Engineer: The target is NPC intracellular cholesterol transporter 2 homolog a, from spider mites (Tetranychidae): MIYLFLLLALINTSFAGEVNFDVCSDDLHGPTKVDVVGCEADDCTLYKGKDVTFEADFESPVDTDDLTIAVSARLFGVWQPWGKAPDKICGVNIECPLKKGQKYTYKFSTPILADYPSIRTRVKYNLKTPTGENIICFTFPVSIK

The starting design is a 76-residue minibinder: NSPEEAAEFFRRMAAAYAANMNNDDDDDDFEFDNEQGEREMMRFGERFAEHMLPEQREPFLRFFRLMMERVKRKKQ

Computed backbone of the complex, before any changes:
């Protein structure tokens, strides 16, 4: 028992880029793990002029043939849509269809543009079905430098 | 960046300002790192204003500056 806990602790500390996150609300689902390349658990600094890659592992709560994503940043006390929503997610960011109870990984890579302001904020990612059912919704803090 | 997106951003900012006029809500999820970050955020707001109708630019920038000052006061 103690030996297994020590192994799990070492495995967790070995995962470079895993970040702590919050689920958007009690009635929504979240991922099981979020990895952002180059980030620490509570210090996710993104640098202008570089790409950021992140992955979110999750168990799908629904069956769906397709999905959409909404990305927002916390600015002035409100969630503001951030960036352009991609036209195509299936076959690019995740393999579709999703089946309820199955595990998936959502992958995303985007440049951090030079004209982004240097701020500390929180980002929100919401995956939904085309009909608006929530798949996962989570937030985590970032610093842009 | 379109006039419709800029107008919606303005409406969301105005709603947030109205909701927080008495400073009862403490939101630690947004702050400037330093003076450079503050200037860069102001420039970001000015870029949004460039996509607005001419008559909306000054009202937007006035609200944007007020919101920035509120964030600065929270950083104590």
């Amino acid at each position: 028992m103690i030996y297994l806990f020590l192994l799990l602790a070492l495995i967790n500390t070995s995962f470079a880029g895993e970040v702590n996150f919050d689920v958007c609300s009690d009635d929504l689902h979240g991922p099981t793990k979020v990895d952002v390349v180059g980030c620490e658990a509570d210090d996710c600094t993104l640098y202008k002029g570089k790409d950021v890659t992140f992955e979110a592992d999750f168990e799908s709560p629904v069956d769906t043939d397709d999905l959409t994503i909404a990305v927002s940043a916390r600015l002035f006390g409100v969630w503001q849509p951030w960036g352009k929503a991609p036209d195509k997610i299936c076959g690019v960011n995740i393999e579709c269809p999703l089946k309820k109870g199955q595990k998936y990984t959502y992958k995303f890579s985007t440049p951090i543009l030079a004209d982004y302001p240097s701020i500390r904020t929180r980002v929100k990612y919401n995956l939904k079905t085309p009909t608006g059912e929530n798949i996962i919704c989570f937030t985590f803090p970032v610093s842009i430098k | 960046n379109s006039p419709e997106e800029a107008a919606e951003f303005f409406r969301r900012m105005a709603a947030a300002y109205a909701a927080n006029m008495n400073n009862d809500d403490d939101d630690d999820d947004f702050e400037f790192d330093n003076e450079q970050g503050e200037r860069e955020m102001m420039r970001f707001g000015e870029r949004f204003a460039e996509h607005m109708l001419p008559e909306q630019r000054e009202p937007f920038l006035r609200f944007f500056r007020l919101m920035m000052e509120r964030v600065k006061r929270k950083k104590q």

How does it sit?

Analyst: Its three helices and a long acidic loop gather around the target's Leu75 and Phe76. Binder residues Phe30 and Met41 touch both, while Phe64, Met67, Met68 and Val71 meet Phe76. The binder's Glu31 pairs backbones with target Arg120, and its Glu40 forms a salt bridge with target Lys48. All structures and binding effects here come from computation, not experiment.

Engineer: The starting design is our first reference, and each round mutates the best design so far. What about Asp33Glu, in the binder's loop?

Analyst: Asp33 only grazes the target around Ser118 and Arg120. The mutant ranks better and becomes the reference. Glu33 makes a salt bridge with Arg120, hydrogen-bonds to Ser143 and pairs backbones with Ser118. The extra methylene probably helps its carboxylate reach these partners.

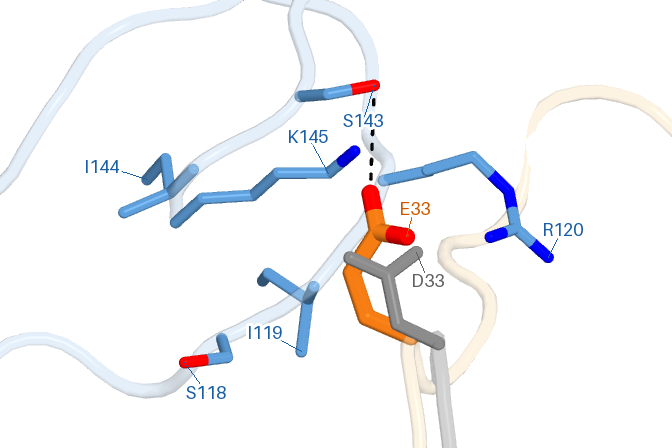
Asp33Glu near target Ser118, Arg120 and Ser143, with the old side chain gray, the new one orange and target residues blue. Here and below, any dashes link polar atoms that lie close in one sampled model; only those that persist from model to model count as bonds in the text.

Engineer: What happens with Phe9Ser and Glu33Trp together?

Analyst: Phe9, in helix 1, rests on target Phe76 and Gln80, and Glu33 has the polar links just described. The pair is predicted to bind worse. Ser9 hardly reaches Gln80, while Trp33 hydrogen-bonds to the Ile144 backbone but gives up the Arg120 salt bridge. Either loss could be responsible.

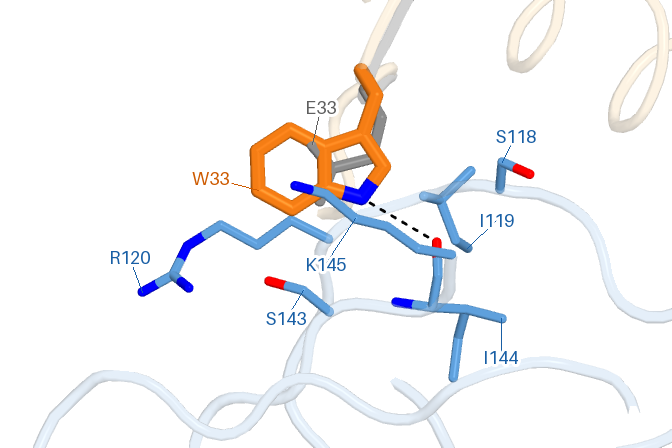
Glu33Trp beside target Ser118, Arg120, Ser143 and Ile144.

Engineer: And Phe32Val, in the same loop?

Analyst: Phe32 brushes target Ser118, Ile119 and Arg120. The design ranks about the same, so the reference stands. Val32 just skims Ile119, suggesting that the ring contributes little here.

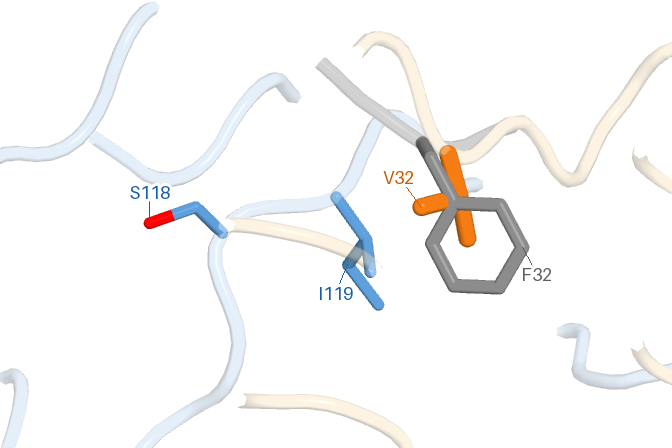
Phe32Val with target Ser118 and Ile119.

Engineer: How does Phe9Leu with Phe32His fare?

Analyst: Phe9 lies against target Phe76 and Gln80, while Phe32 is peripheral. This variant is inferior by the score. His32 stays peripheral, and Leu9 only grazes Gln80 and Pro81. Since position 32 tolerates valine, lost packing at position 9 is the likelier cause, though it isn't isolated.

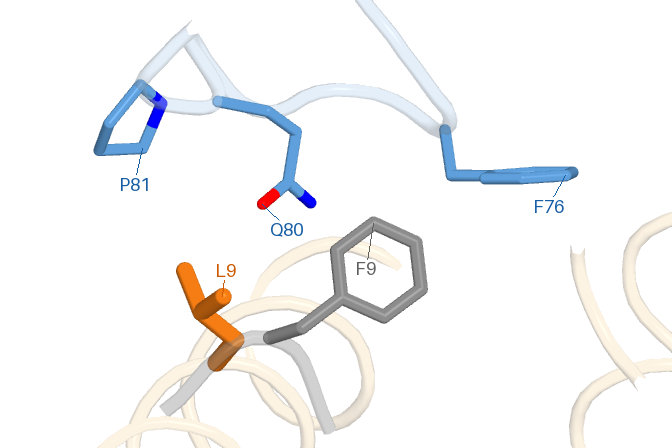
Phe9Leu near target Phe76, Gln80 and Pro81.

Engineer: What does Phe44Trp do in helix 2?

Analyst: In the current reference, Phe44 has no lasting contact with the target. The mutation is predicted to stabilize the complex and is carried forward. Trp44 lies against target Leu75, Gln80 and Trp82, so the larger indole plausibly spans a gap that phenylalanine leaves open.

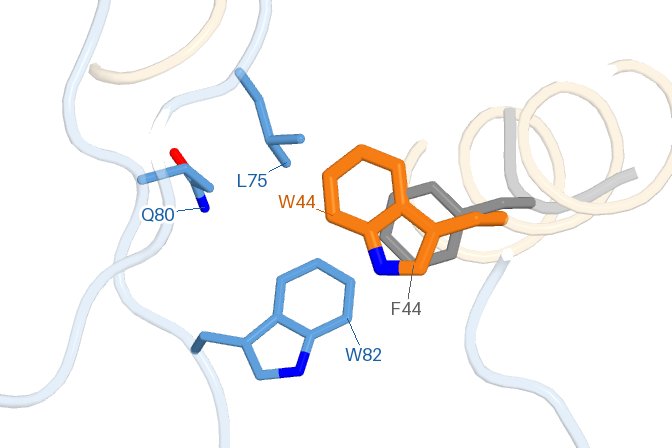
Phe44Trp with target Leu75, Gln80 and Trp82.

Engineer: In that same helix, what about Glu40Pro?

Analyst: Besides its salt bridge to target Lys48, Glu40 touches Pro117 and hydrogen-bonds to Ser118. The mutant ranks far worse. Pro40 merely rests on Ser118, and the whole binder shifts. Proline removes the carboxylate and the backbone NH, so both lost polar links and a disturbed helix may contribute.

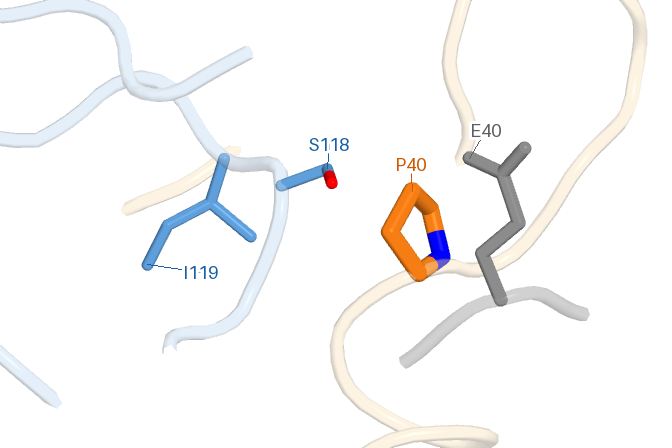
Glu40Pro near target Ser118 and Ile119, with the old binder laid onto the new pose.

Engineer: Suppose we combine Ala16Val and Phe30Met?

Analyst: Ala16, in helix 1, touches target Gly77. Phe30, in the loop, sits against Leu75, Phe76, Ile119 and Thr121. The combination is superior by the score, and both mutations enter the reference. Each new residue keeps the same partners, so the contacts don't explain the gain. A snugger fit is possible, but neither mutation can be credited alone.

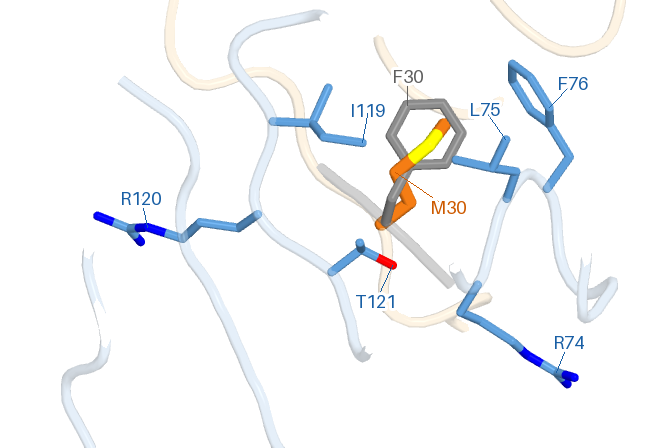
Phe30Met among target Leu75, Phe76, Ile119 and Thr121.

Engineer: What if Glu33Asp restores the original residue there?

Analyst: Glu33 engages target Ser118, Ile119, Arg120, Ser143 and Lys145. Predicted binding is essentially unchanged, and Glu33 stays. Asp33 loses most of those partners but keeps the Arg120 salt bridge, which it lacked at the start. That bridge may matter more than side-chain length, and binder Asp26 also gains one with target Arg74.

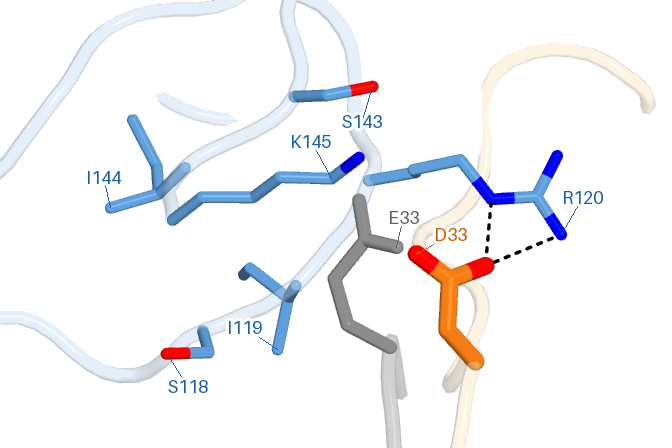
Glu33Asp beside target Ser118, Arg120, Ser143 and Lys145.

Engineer: How about Met41Ile with Met67Asn?

Analyst: Met41, in helix 2, nestles among target Leu75, Phe76, Pro117 and Ile119, and Met67, in helix 3, meets Phe76. Together the mutations are predicted to destabilize the complex. Ile41 no longer reaches Leu75, and Asn67 puts a polar amide against the Phe76 ring. Either could weaken this hydrophobic cluster.

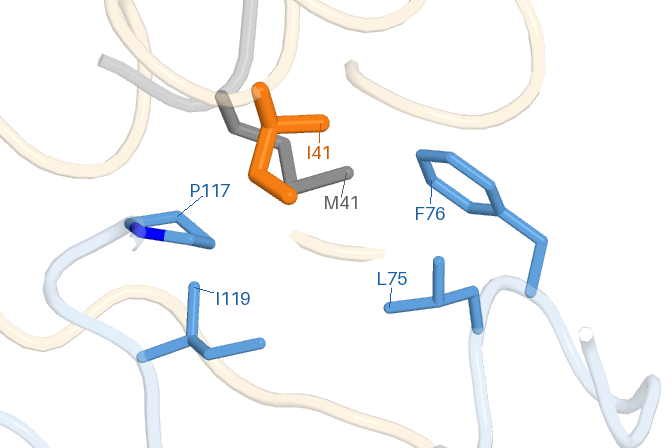
Met41Ile with target Leu75, Phe76, Pro117 and Ile119.

Engineer: And Phe48Ile, farther along the binder's second helix?

Analyst: Phe48 leans on target Gln80. With isoleucine, the design is predicted to bind far worse. Ile48 has no consistent target contact. That small loss hardly explains so large a drop, so the ring may also support the binder's own helix packing.

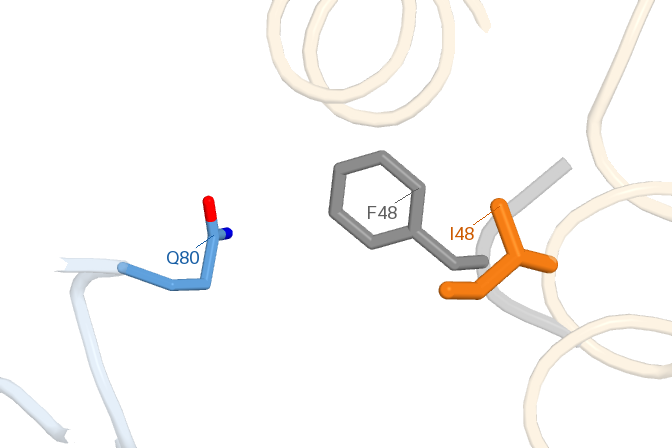
Phe48Ile near target Gln80.

Engineer: What comes of Arg12Leu plus Met67Ile?

Analyst: Arg12, in helix 1, touches target Val78, and Met67 touches Phe76. The pair ranks worse. Both replacements keep those partners, leaving no clear explanation in the contacts. Branched side chains may fit less comfortably than the long, flexible originals.

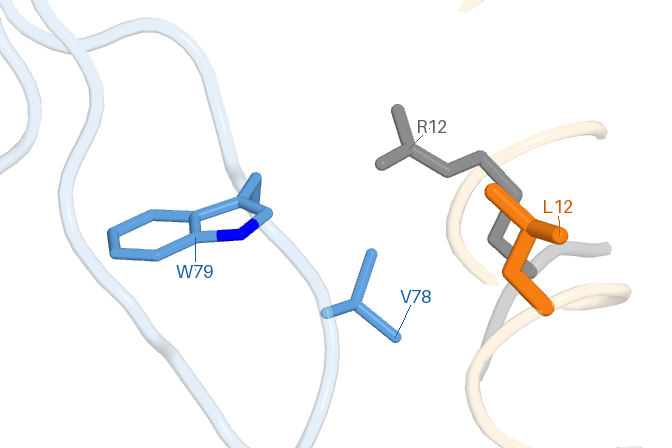
Arg12Leu beside target Val78 and Trp79.

Engineer: What about Phe9Tyr, which adds a hydroxyl?

Analyst: Phe9 now lies against target Leu75, Val78 and Gln80. The mutant is far inferior by the score. Tyr9 retains only Gln80, and binder Trp44 loses Leu75 too. The hydroxyl probably fits poorly in this nonpolar patch. With the serine and leucine variants also losing contacts, the site seems to suit a plain phenyl ring.

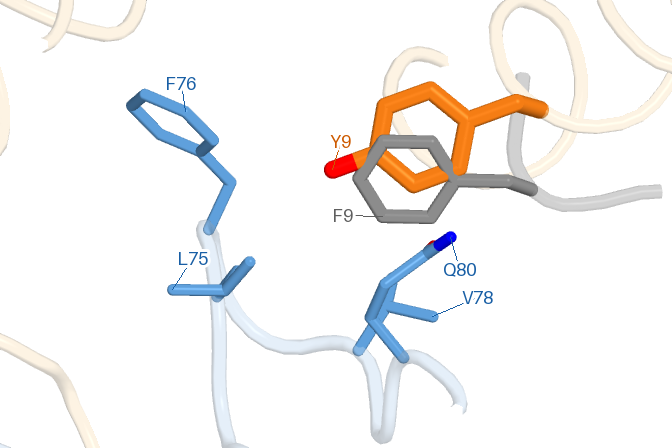
Phe9Tyr with target Leu75, Phe76, Val78 and Gln80.

Engineer: How do Met41Leu and Phe48Trp do together?

Analyst: Met41 spans target Leu75, Phe76, Pro117 and Ile119, while Phe48 meets Gln80. The result ranks far worse. Leu41 loses Leu75 and Ile119, and Trp48 makes no steady target contact. Both positions may need a particular shape as well as hydrophobicity, though their effects can't be separated here.

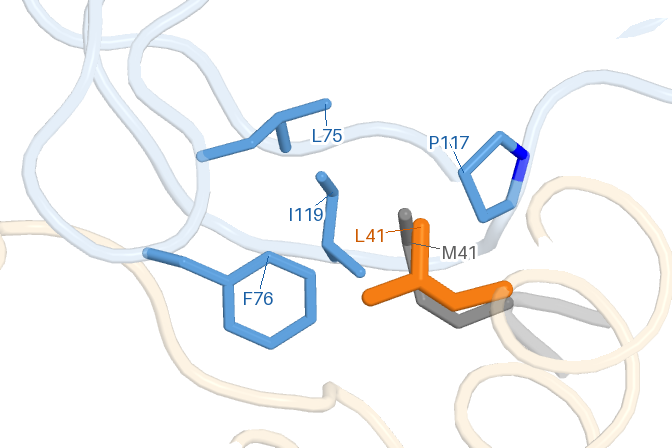
Met41Leu among target Leu75, Phe76, Pro117 and Ile119.

Engineer: And Met30Glu with Glu40Ile?

Analyst: Met30 covers target Leu75, Phe76, Ile119 and Thr121, and Glu40 links to Lys48 and Ser118. Predicted binding is far worse. The binder can't be placed reliably, so there are no new contacts to trust. Putting a charge in a greasy patch and removing one from a polar site could each be costly.

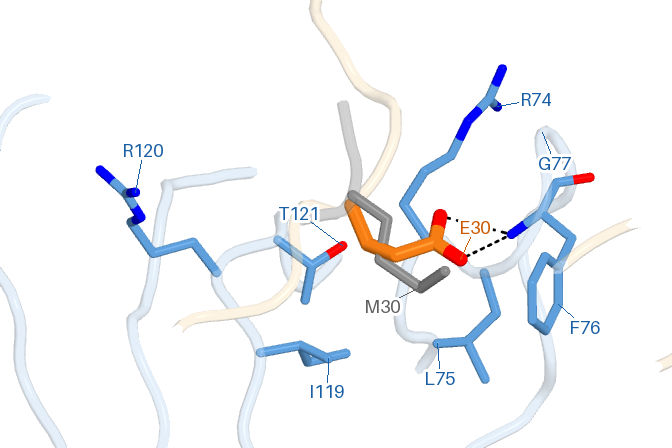
Met30Glu near target Leu75, Phe76, Ile119 and Thr121.

Engineer: What does Met41Phe do by itself?

Analyst: Met41 again starts against target Leu75, Phe76, Pro117 and Ile119. The mutation is predicted to destabilize the complex. Phe41 keeps all those partners, but binder Glu33 loses its hold on Ser118, and Met30 loses Thr121. The rigid ring may displace the loop where methionine can bend to fit.

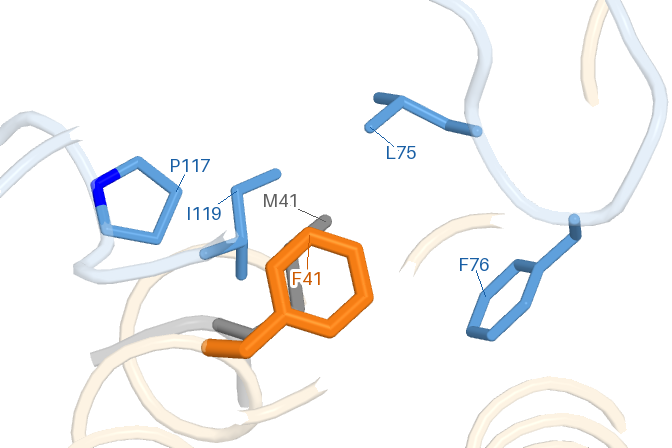
Met41Phe against target Leu75, Phe76, Pro117 and Ile119.

Engineer: What about Glu5Gln, early in helix 1?

Analyst: Glu5 has no regular partner on the target. The score is about level, and the reference stays. Gln5 finds no partner either, so the charge here seems unimportant to the interface.

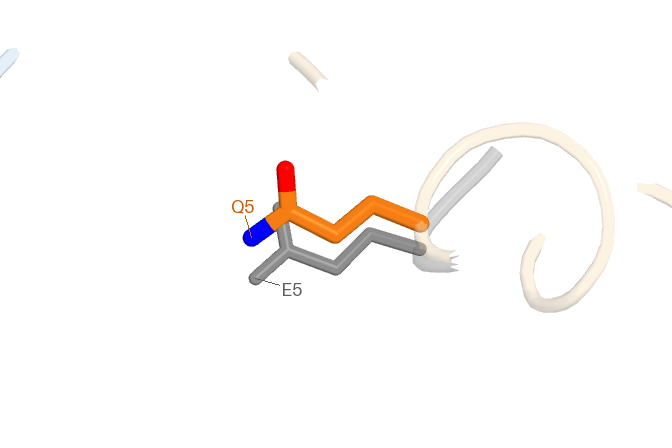
Glu5Gln, with no target residue close enough to be drawn.

Engineer: How does Asp28Ile with Met41Trp turn out?

Analyst: Asp28, in the loop, grazes target Arg74, and Met41 occupies its hydrophobic site. The pair is predicted to bind far worse. Ile28 reaches Phe76, while Trp41 loses Ile119. Since every replacement of Met41 so far appears in a poorer design, the bulky indole is the likelier cause, although this round doesn't isolate it.

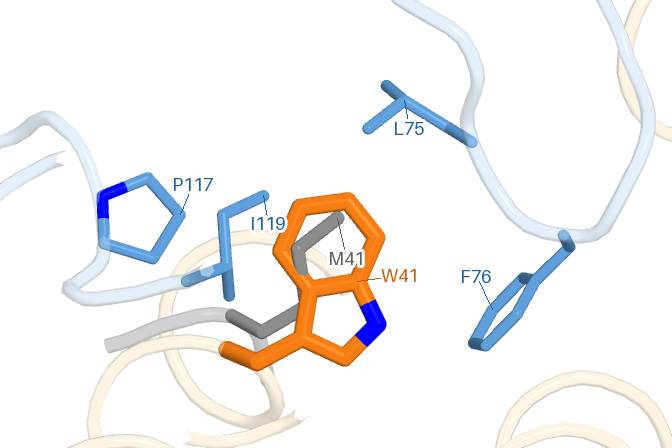
Met41Trp with target Leu75, Phe76, Pro117 and Ile119.

Engineer: And Asn1Met with Asp28Leu?

Analyst: Asn1, at the binder's N-terminus, has no stable target contact, and Asp28 only skims target Arg74. This variant ranks better and becomes the reference. Met1 hardly reaches Gln80, whereas Leu28 rests on Phe76 and pairs backbones with Gly77. Those contacts make Leu28 the more plausible contributor, but neither mutation appears alone.

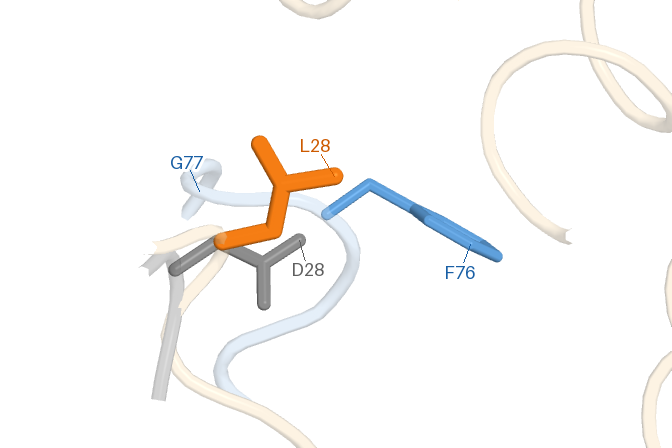
Asp28Leu beside target Phe76 and Gly77.

Engineer: Which design is best overall?

Analyst: That one, carrying Asn1Met, Ala16Val, Asp28Leu, Phe30Met, Asp33Glu and Phe44Trp. It ranks far better than the start, and its interface is predicted with confidence.

Its sequence is: MSPEEAAEFFRRMAAVYAANMNNDDDDLDMEFENEQGEREMMRWGERFAEHMLPEQREPFLRFFRLMMERVKRKKQ

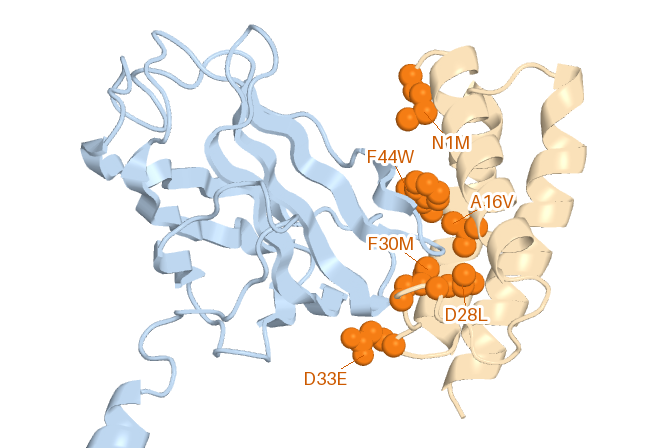
The whole final complex, with the target pale blue, the binder pale orange and side chains that differ from the start as orange spheres.

Engineer: So what does this target want from a binder?

Analyst: The predictions favor a closely fitted hydrophobic cradle for target Leu75 and Phe76. In the best design, it comes from binder Met13, Leu28, Met30 and Met41, along with Phe64, Met67, Met68 and Val71. Flexible methionine is preferred at position 41, plain phenylalanine at 9 and 48, and tryptophan at 44, where it reaches target Trp82.

Beside that cradle, they favor acidic side chains: binder Glu40 for target Lys48 and Ser118, and glutamate or aspartate at 33 for target Arg120. Backbone hydrogen bonds from the binder's loop to target Gly77, Ser118 and Arg120 complete the fit. Binder positions 5 and 32 look more forgiving.

They argue against tyrosine at 9, proline at 40, isoleucine at 48 and a rigid ring at 41. On the weaker evidence of paired mutations, they also discourage branched residues at 41 and polar or charged ones at 30 and 67.